The surface this binder covers is a mixed one: strands offer a patch of greasy and aromatic side chains, and the loops around it carry acids on one side and a cluster of histidines on the other. It belongs to a DUF4431 domain-containing protein from Gallibacterium. Everything said here about structure or binding is computed by models, and none of it has been measured in a laboratory.

The target's sequence: MKKILFTILGISLLGLTYSAQAAKPYVYDVDKITLKGIIKIENDYAYMYLDKSIDVVPQAGDDLYKPAKNVKRMQVVNVNRKPGEKTPTGCQIVKGSLFGAHTAHHKTPVLVWAESFEKCK

The binder is a small helical protein of 92 residues, and this is the starting design: SRELLRRLRRLVERGDFSRRRTLERLFKLIERILKEIKDKVRSERARRAYLRIQYGLRQLKKHARENGDRIPKERVEREFRVFESLYKRVVS

A model of the two together, with the target as the first chain:
Amino acid sequence: MKKILFTILGISLLGLTYSAQAAKPYVYDVDKITLKGIIKIENDYAYMYLDKSIDVVPQAGDDLYKPAKNVKRMQVVNVNRKPGEKTPTGCQIVKGSLFGAHTAHHKTPVLVWAESFEKCK
Amino acid sequence: SRELLRRLRRLVERGDFSRRRTLERLFKLIERILKEIKDKVRSERARRAYLRIQYGLRQLKKHARENGDRIPKERVEREFRVFESLYKRVVS
């Protein structure tokens, strides 16, 4: 009965590896996100460097944006920015959503639509 | 607002966006559509789509200001495809 026990253990390990790899991709526009990273200003654009990379996919049937894997760096669109206000820099926790590049002013394939910023503690 | 969307599509297809009057017409049509669909913003998904359309309009106006009141036609066509997708999310 030792052979049956090893088979059950092997299946369990595969299940655990699937769970470890099953980080759900974010969906463009649909998912509300909370992401942590470092915001830097580079050539007059704000970029967020994520602590952990993410994958992003379009909604089913949406052909506007391409899937993106292992996304670490995203341009930040500060949607509540008032004239003269600067986008927060340094370690930030950002809430909002994700969208894809579609103009020349979009410098990364995935962008964060940033609705709020909170300094990391 | 389907009639305004058809007018916008025809303008995008036929327009010369190196001319200021054509750009003004483009911006006014988008603004009018936004005004007509505002009362259909009833969900968080629709609100995000509405705000994204407003952002797209600001980006087109910025491009025109930065480039002598001209926008390449292919850029307008790309923005229209995004606009159509977002519009459907607001009115659905």

In the starting model, the binder's third and fourth helices make the contacts. On helix 3, Tyr55 packs on the target's Val77, Phe99 and Trp113 and hydrogen-bonds to the target's His106. One turn earlier, Arg52 packs on the target's Phe99 and Trp113, forms a salt bridge with the target's Asp29 and hydrogen-bonds to the target's Tyr65. Further along, Glu66 hydrogen-bonds to the target's His105. On helix 4, Val82 packs on the target's His102, while Arg81 and Arg89 pair with acids in the target's loops. This design is the first reference. Each mutant below is compared with the reference of its moment, and replaces it only if predicted to bind better.

Q: Should the swaps Arg45 to Lys, Lys62 to Glu, Glu66 to Leu and Arg89 to Gln go into the affinity-maturation round?
A: Optional; predicted binding is about the same, and the reference stays. Arg45 and Glu66 give up hydrogen bonds to the target's Gln59 and His105, and Arg89 gives up salt bridges with the target's Asp29 and Asp62. Elsewhere, Arg48 now packs on the target's Glu115. The contacts don't explain why so many losses cost so little; perhaps some swaps offset others.

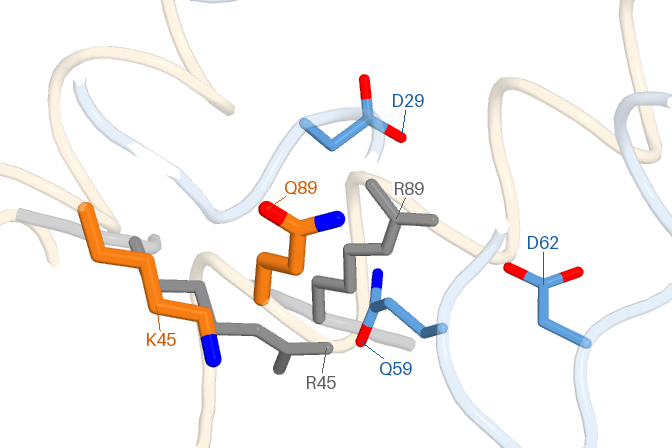
Arg89 to Gln and Arg45 to Lys, with the old side chains in gray, the new ones in orange and the target's Asp29, Gln59 and Asp62 in blue. In every panel, a dashed line is a polar contact in that particular model; some don't hold up in repeat predictions, and the text doesn't count them.

Q: Is predicted binding preserved, improved or reduced following the swap Arg42 to Lys?
A: Preserved, as far as the model can tell, so the reference stays. Residue 42 sits in a loop and has no steady contact with the target before or after. The swap also keeps the positive charge, which probably leaves little to change.

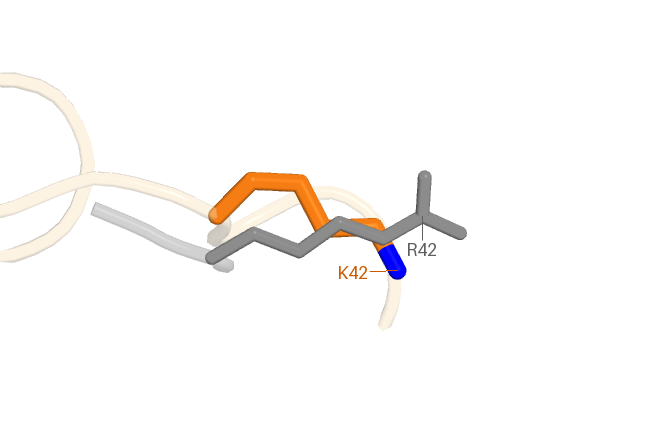
Arg42 to Lys, a loop position with no target residue close enough to be drawn.

Q: Is predicted binding impaired by the swap His63 to Glu?
A: Not at all; it is predicted to be enhanced, and by a large margin. Glu63 is carried forward into a new reference. His63, on helix 3, has no steady contact, whereas the side chain of Glu63 hydrogen-bonds to the backbone of the target's Ala104. Nearby, the salt bridge to the target's Glu115 passes from Arg47 to Arg48. A likely reason is that an acid suits this histidine-rich loop.

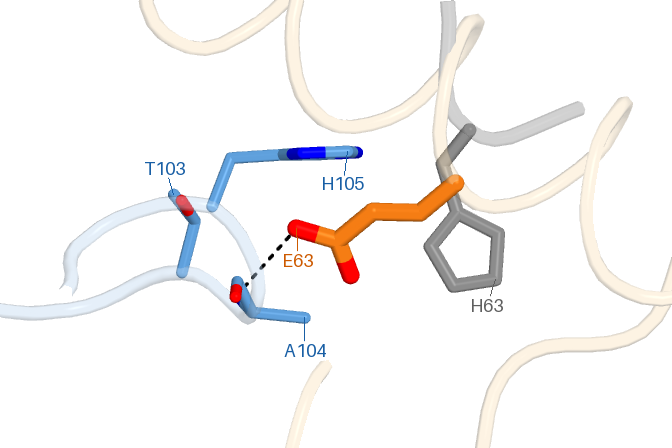
His63 to Glu, beside the target's Thr103, Ala104 and His105.

Q: How would the swap Arg52 to Ile change the predicted interaction with the target?
A: It would weaken it greatly, so Arg52 stays. In the reference, Arg52 combines a salt bridge to the target's Asp29, a hydrogen bond to the target's Tyr65 and packing on the target's Phe99 and Trp113. The model doesn't place the mutant with confidence, so there are no new contacts to read. Isoleucine is shorter and uncharged, and probably cannot cover all of those roles.

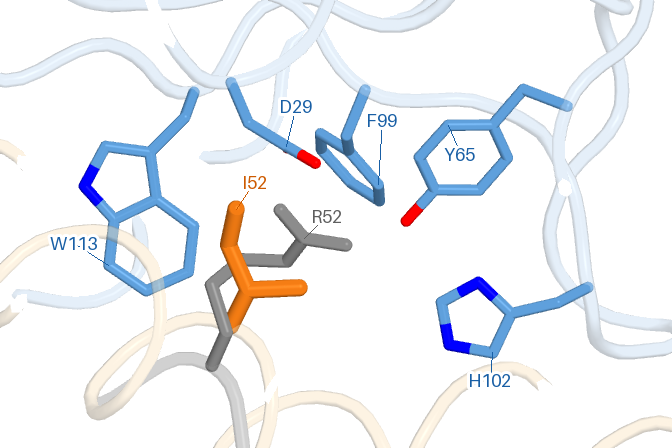
Arg52 to Ile, with the target's Asp29, Tyr65, Phe99, His102 and Trp113.

Q: Should the swaps Arg81 to Lys and Ser85 to Glu go into the affinity-maturation round?
A: No; together they are predicted to undermine binding, and neither is kept. On helix 4, Arg81 forms a salt bridge with the target's Asp63, while Lys81 only packs on the target's Leu64. Glu85 also packs on that leucine, but sits close to the target's Asp62. Two negative charges side by side probably repel, though the mutant cannot say which swap does the harm.

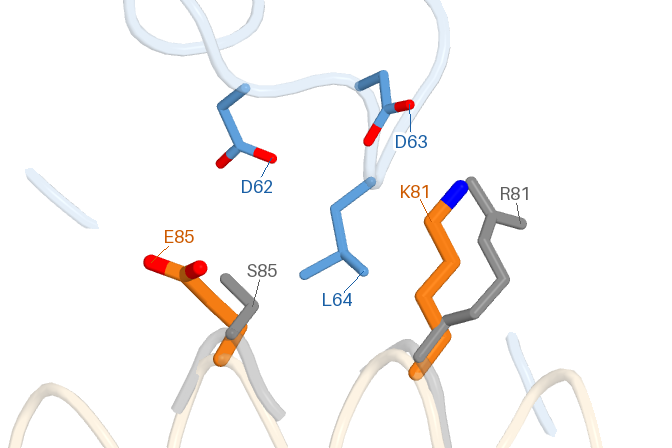
Ser85 to Glu and Arg81 to Lys, facing the target's Asp62, Asp63 and Leu64.

Q: Is predicted binding preserved, improved or reduced following the swap Arg52 to Phe?
A: Reduced, according to the model, and Arg52 stays. Phe52 still packs on the target's Phe99 and Trp113 and adds the target's His102, but the salt bridge to the target's Asp29 and the hydrogen bond to the target's Tyr65 are gone. Arg48 picks up a salt bridge with the target's Asp31 and packs on Glu115 there. The added packing seemingly does not repay the lost polar contacts.

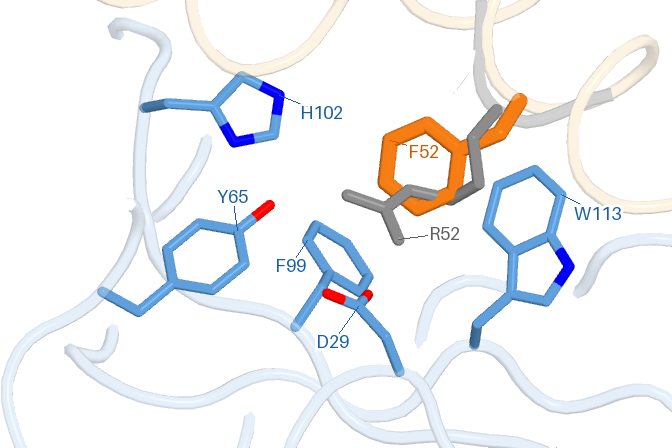
Arg52 to Phe, with the target's Asp29, Tyr65, Phe99, His102 and Trp113.

Q: Is predicted binding impaired by the swaps Arg47 to Val and Tyr55 to Phe?
A: Yes, predicted to be badly impaired, and the reference stays. Arg47 has no steady contact in this reference, but Tyr55 packs on the target's Val77, Phe99 and Trp113 and hydrogen-bonds to the target's His106. Phenylalanine keeps the ring and lacks the hydroxyl, so that hydrogen bond is a plausible loss. With no reliable pose for the mutant and two swaps made at once, the blame stays open.

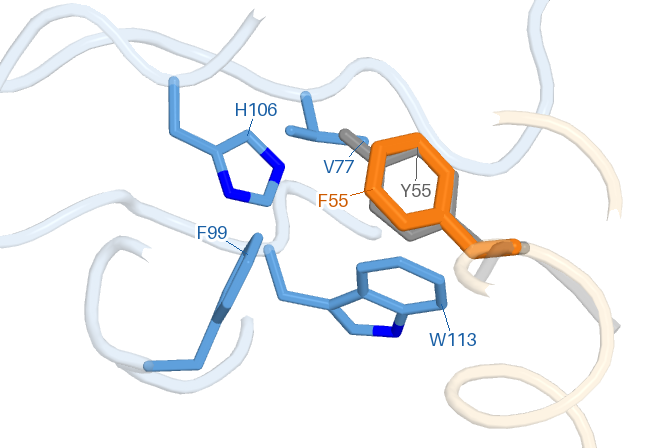
Tyr55 to Phe, laid onto the earlier design's pose, with the target's Val77, Phe99, His106 and Trp113.

Q: How would the swaps Arg52 to Asn, Gln59 to Glu, Glu66 to Asp and Arg78 to Leu change the predicted interaction with the target?
A: They would weaken it greatly, and none is kept. All four positions touch the target in the reference: Arg52 as before, Gln59 by packing on the target's Thr103, Glu66 by its hydrogen bond to the target's His105, and Arg78 by packing on the target's His102 and hydrogen-bonding to the backbone of the target's Leu64 and Ala101. The mutant's pose is too uncertain to compare. Shorter or uncharged side chains probably lose some of this, but no single swap can be singled out.

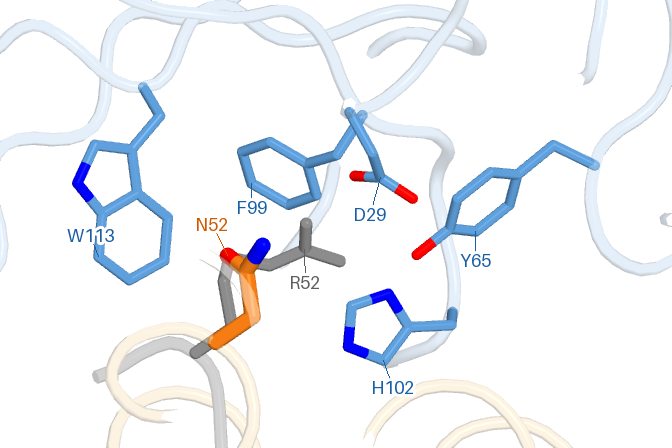
Arg52 to Asn, one of the four swaps, with the target's Asp29, Tyr65, Phe99, His102 and Trp113.

Q: Should the swap Leu86 to Lys go into the affinity-maturation round?
A: Yes; it is predicted to boost binding, and Lys86 joins the reference. Leu86, on helix 4, has no steady contact, while Lys86 forms a salt bridge with the target's Asp29. Arg89 lets go of that same aspartate and hydrogen-bonds to the target's Gln59 instead, and Arg48 loses its salt bridge with the target's Glu115. A positive charge beside an acid is the probable gain.

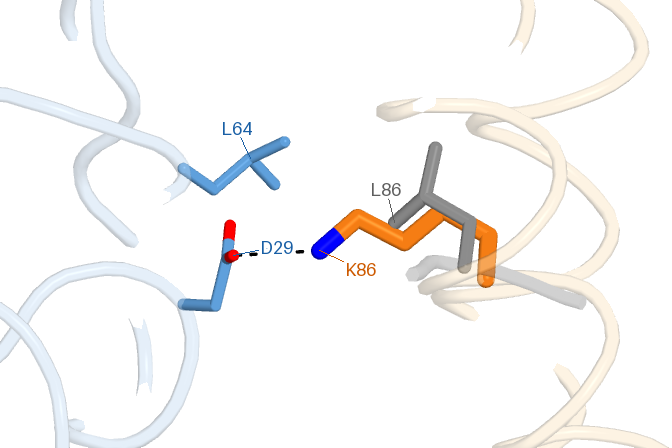
Leu86 to Lys, near the target's Asp29 and Leu64.

Q: Is predicted binding preserved, improved or reduced following the swaps Leu51 to Arg and Val82 to Ile?
A: Improved, in the model's estimate, and both are carried forward. Leu51 has only marginal contact with the target's Trp113. Arg51 packs on the target's Val79, hydrogen-bonds to that residue's backbone and hydrogen-bonds to the target's Asn80. Ile82 packs on the target's His102 just as Val82 does. Most of the new contact is at 51, so the longer polar side chain may matter more, but the swaps are not tested apart.

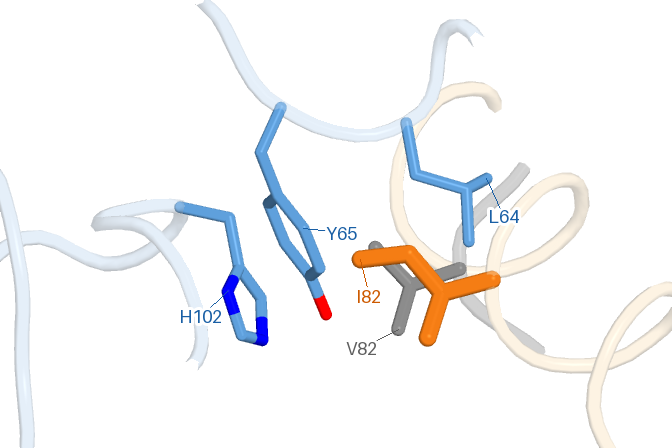
Val82 to Ile, with the target's Leu64, Tyr65 and His102.

Q: Is predicted binding impaired by the swap Tyr55 to Val?
A: Yes, severely impaired by prediction, and Tyr55 stays. The reference tyrosine packs on the target's Val77, Phe99 and Trp113 and hydrogen-bonds to the target's His106. The mutant has no dependable pose. Valine is small, with neither a ring nor a polar group, so it probably cannot replace either kind of contact.

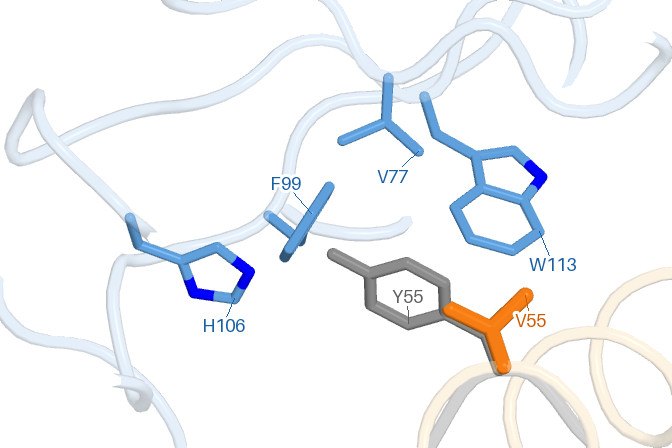
Tyr55 to Val, laid onto the earlier design's pose, with the target's Val77, Phe99, His106 and Trp113.

Q: How would the swaps Glu66 to Asp and Arg75 to Asp change the predicted interaction with the target?
A: They would weaken it, and neither is kept. Asp66 holds on to the hydrogen bond with the target's His105 but loses the packing. On helix 4, Arg75 packs on the target's Thr103 and hydrogen-bonds to the backbone of the target's His102, whereas Asp75 has no steady contact. Aspartate is probably too short at 75, though the two swaps share the result.

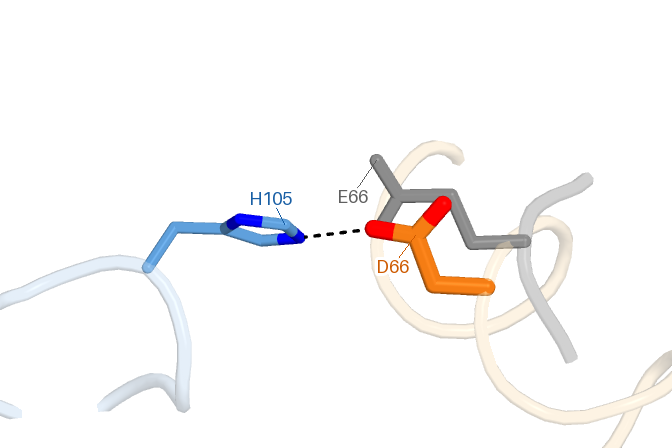
Glu66 to Asp, beside the target's His105.

Q: Should the swap Gln59 to Asp go into the affinity-maturation round?
A: No; it is predicted to undermine binding by a large margin, and Gln59 stays. Yet Gln59 merely packs on the target's Thr103, while Asp59 packs on and hydrogen-bonds to both Thr103 and His105 of the target. The contacts look richer and do not explain the drop.

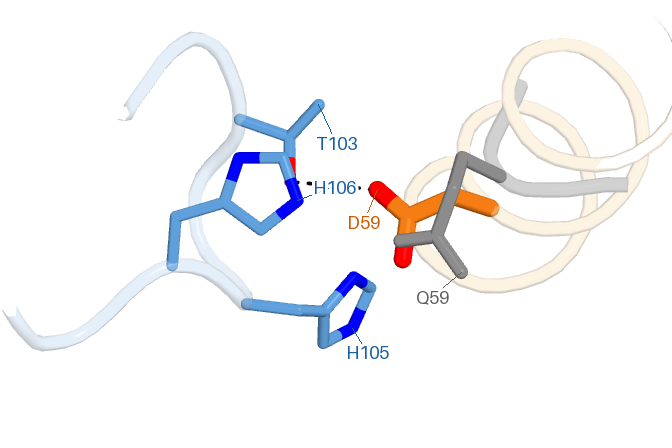
Gln59 to Asp, with the target's Thr103, His105 and His106.

Q: Is predicted binding preserved, improved or reduced following the swap Arg81 to Leu?
A: Greatly reduced, the model suggests, and Arg81 stays. In this reference Arg81 makes only slight contact with the target's Asp63 and Leu64, and the mutant's pose is unreliable. Losing a positive charge near an acid may hurt, but such light contacts do not account for so large a fall.

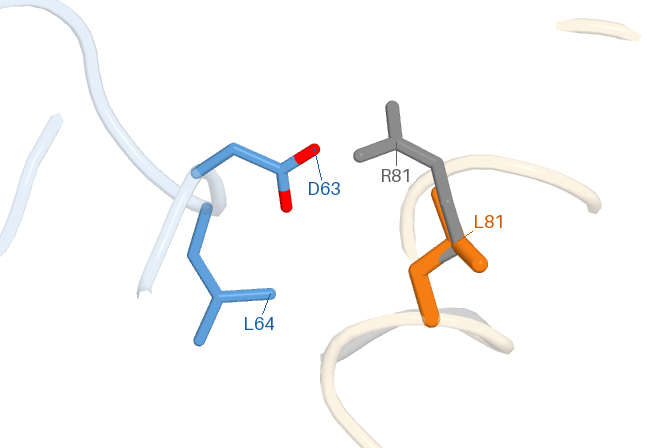
Arg81 to Leu, laid onto the earlier design's pose, with the target's Asp63 and Leu64.

Q: Is predicted binding impaired by the swaps Lys62 to His and Glu66 to Leu?
A: Yes, it is predicted to be impaired, and the reference stays. His62 packs on the target's His105 as Lys62 does. Glu66 both packs on and hydrogen-bonds to that histidine, while Leu66 only grazes it. Leucine's side chain cannot hydrogen-bond, which may be the cost, although the same swap sat in the first mutant without a visible penalty.

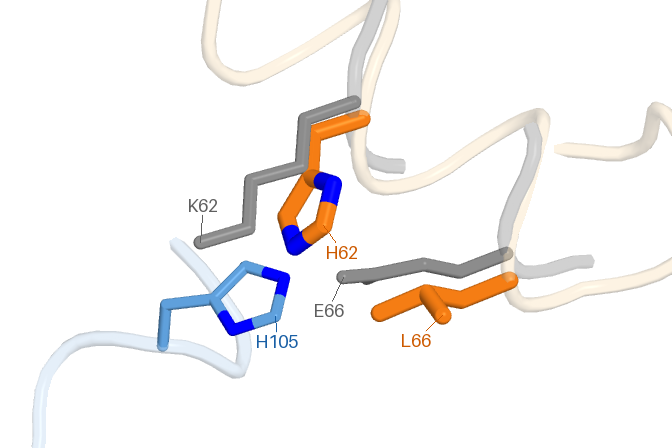
Lys62 to His and Glu66 to Leu, around the target's His105.

Q: How would the swaps Arg52 to Met and Gln59 to Asp change the predicted interaction with the target?
A: They would weaken it, and neither is kept. Met52 still packs on the target's Phe99 and Trp113 but loses the polar contacts with the target's Asp29 and Tyr65. Asp59 hydrogen-bonds to the target's Thr103 and packs on Thr103 and His105 there. Lost charge pairing at 52 may contribute, but the pair cannot be split.

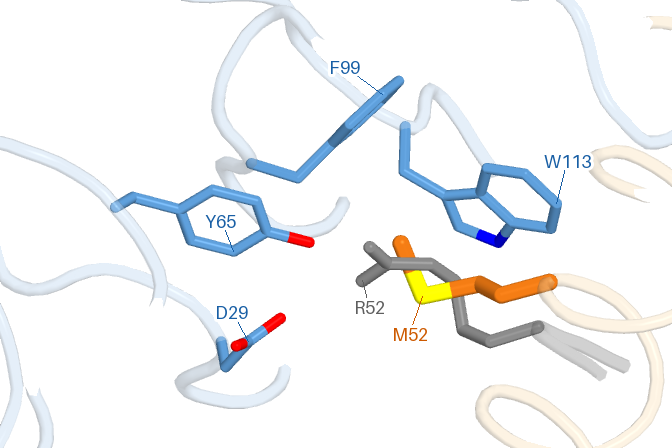
Arg52 to Met, with the target's Asp29, Tyr65, Phe99 and Trp113.

Q: Should the swaps Arg52 to Met and Gly56 to Thr go into the affinity-maturation round?
A: Yes; together they are predicted to boost binding, and both are carried forward. Met52 again keeps the target's Phe99 and Trp113 and drops Asp29 and Tyr65. Gly56 has no steady contact, whereas Thr56 packs on the target's His102. Arg48 and Arg51 now also pack on the target's Trp113. The extra packing possibly outweighs the lost polar contacts, with the credit shared.

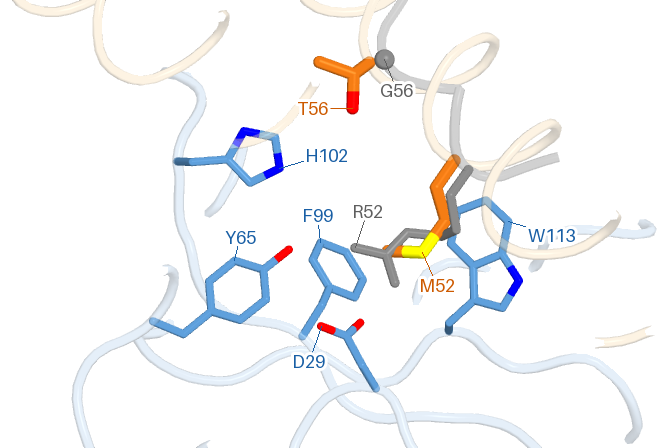
Arg52 to Met and Gly56 to Thr, with the target's Asp29, Tyr65, Phe99, His102 and Trp113.

Q: Is predicted binding preserved, improved or reduced following the swaps Tyr55 to His, Gln59 to Asp, Glu79 to Ala and Ile82 to Val?
A: Improved, by the model's reckoning, and all four are carried forward. His55 keeps Tyr55's packing on the target's Val77 and Trp113 and its hydrogen bond to the target's His106. Asp59 hydrogen-bonds to the target's Thr103 and His106. Ala79 gives up a hydrogen bond to the target's His102, but Thr56 gains one, and Val82 adds packing on the target's Leu64. An acid among histidines may help here, yet no swap is isolated.

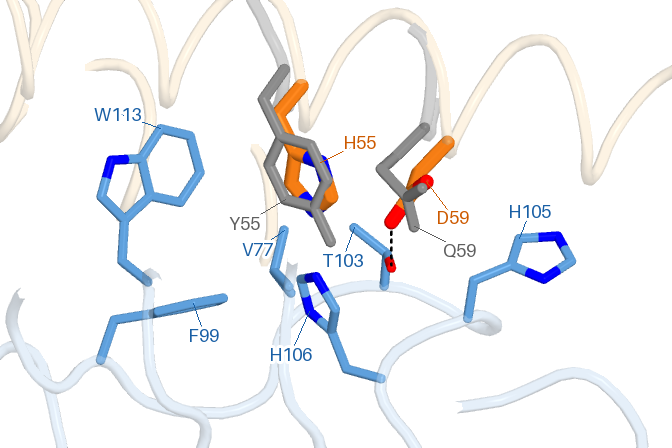
Tyr55 to His and Gln59 to Asp, with the target's Val77, Phe99, Thr103, His105, His106 and Trp113.

That mutant is the overall best, predicted to bind far better than the starting design, and its interface is modelled with confidence. Its sequence: SRELLRRLRRLVERGDFSRRRTLERLFKLIERILKEIKDKVRSERARRAYRMIQHTLRDLKKEARENGDRIPKERVERAFRVFESKYKRVVS

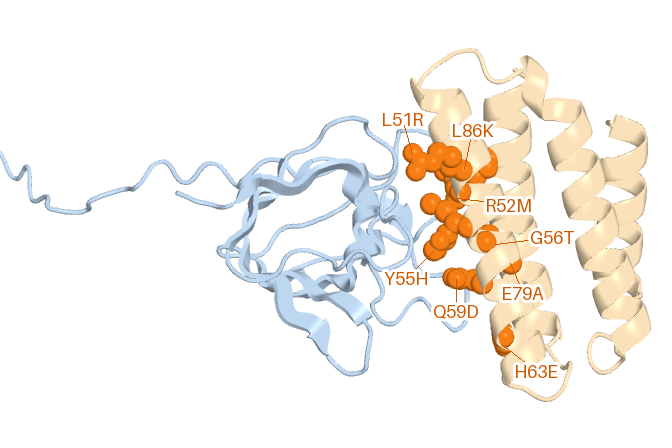
The whole final complex, target in pale blue and binder in pale orange, with the side chains that differ from the start shown as orange spheres.

What does this target want from a binder? The predictions favor a core on helix 3, at 52 and 55, set against the target's Val77, Phe99 and Trp113. Position 55 needs a ring that can also hydrogen-bond to the target's His106: Tyr and His both serve, Val fails alone, and Phe fails alongside another swap. Position 52 depends on its neighbors. Arg does well there, Ile and Phe do worse alone, and Met succeeds only in company with Thr56.

Around that core, charge should answer charge. Lys86 beside the target's Asp29 is favored on its own evidence, and Arg51 reaches the target's Val79 and Asn80, though it was tested together with Ile82. Near the histidine loop, Glu63 is the clearest single gain, and Glu66 looks worth keeping, with some doubt. Asp59 is a caution: poor alone, yet part of the best design. On helix 4, a small greasy residue at 82 suits the target's His102, and Arg at 75 and 78 is the safer choice, since their replacements were only tried in groups.

What to avoid, on these predictions, is a small greasy side chain at 55, Leu at 81, and probably an acid at 85, close to the target's Asp62. Position 42, out of contact, appears free to vary.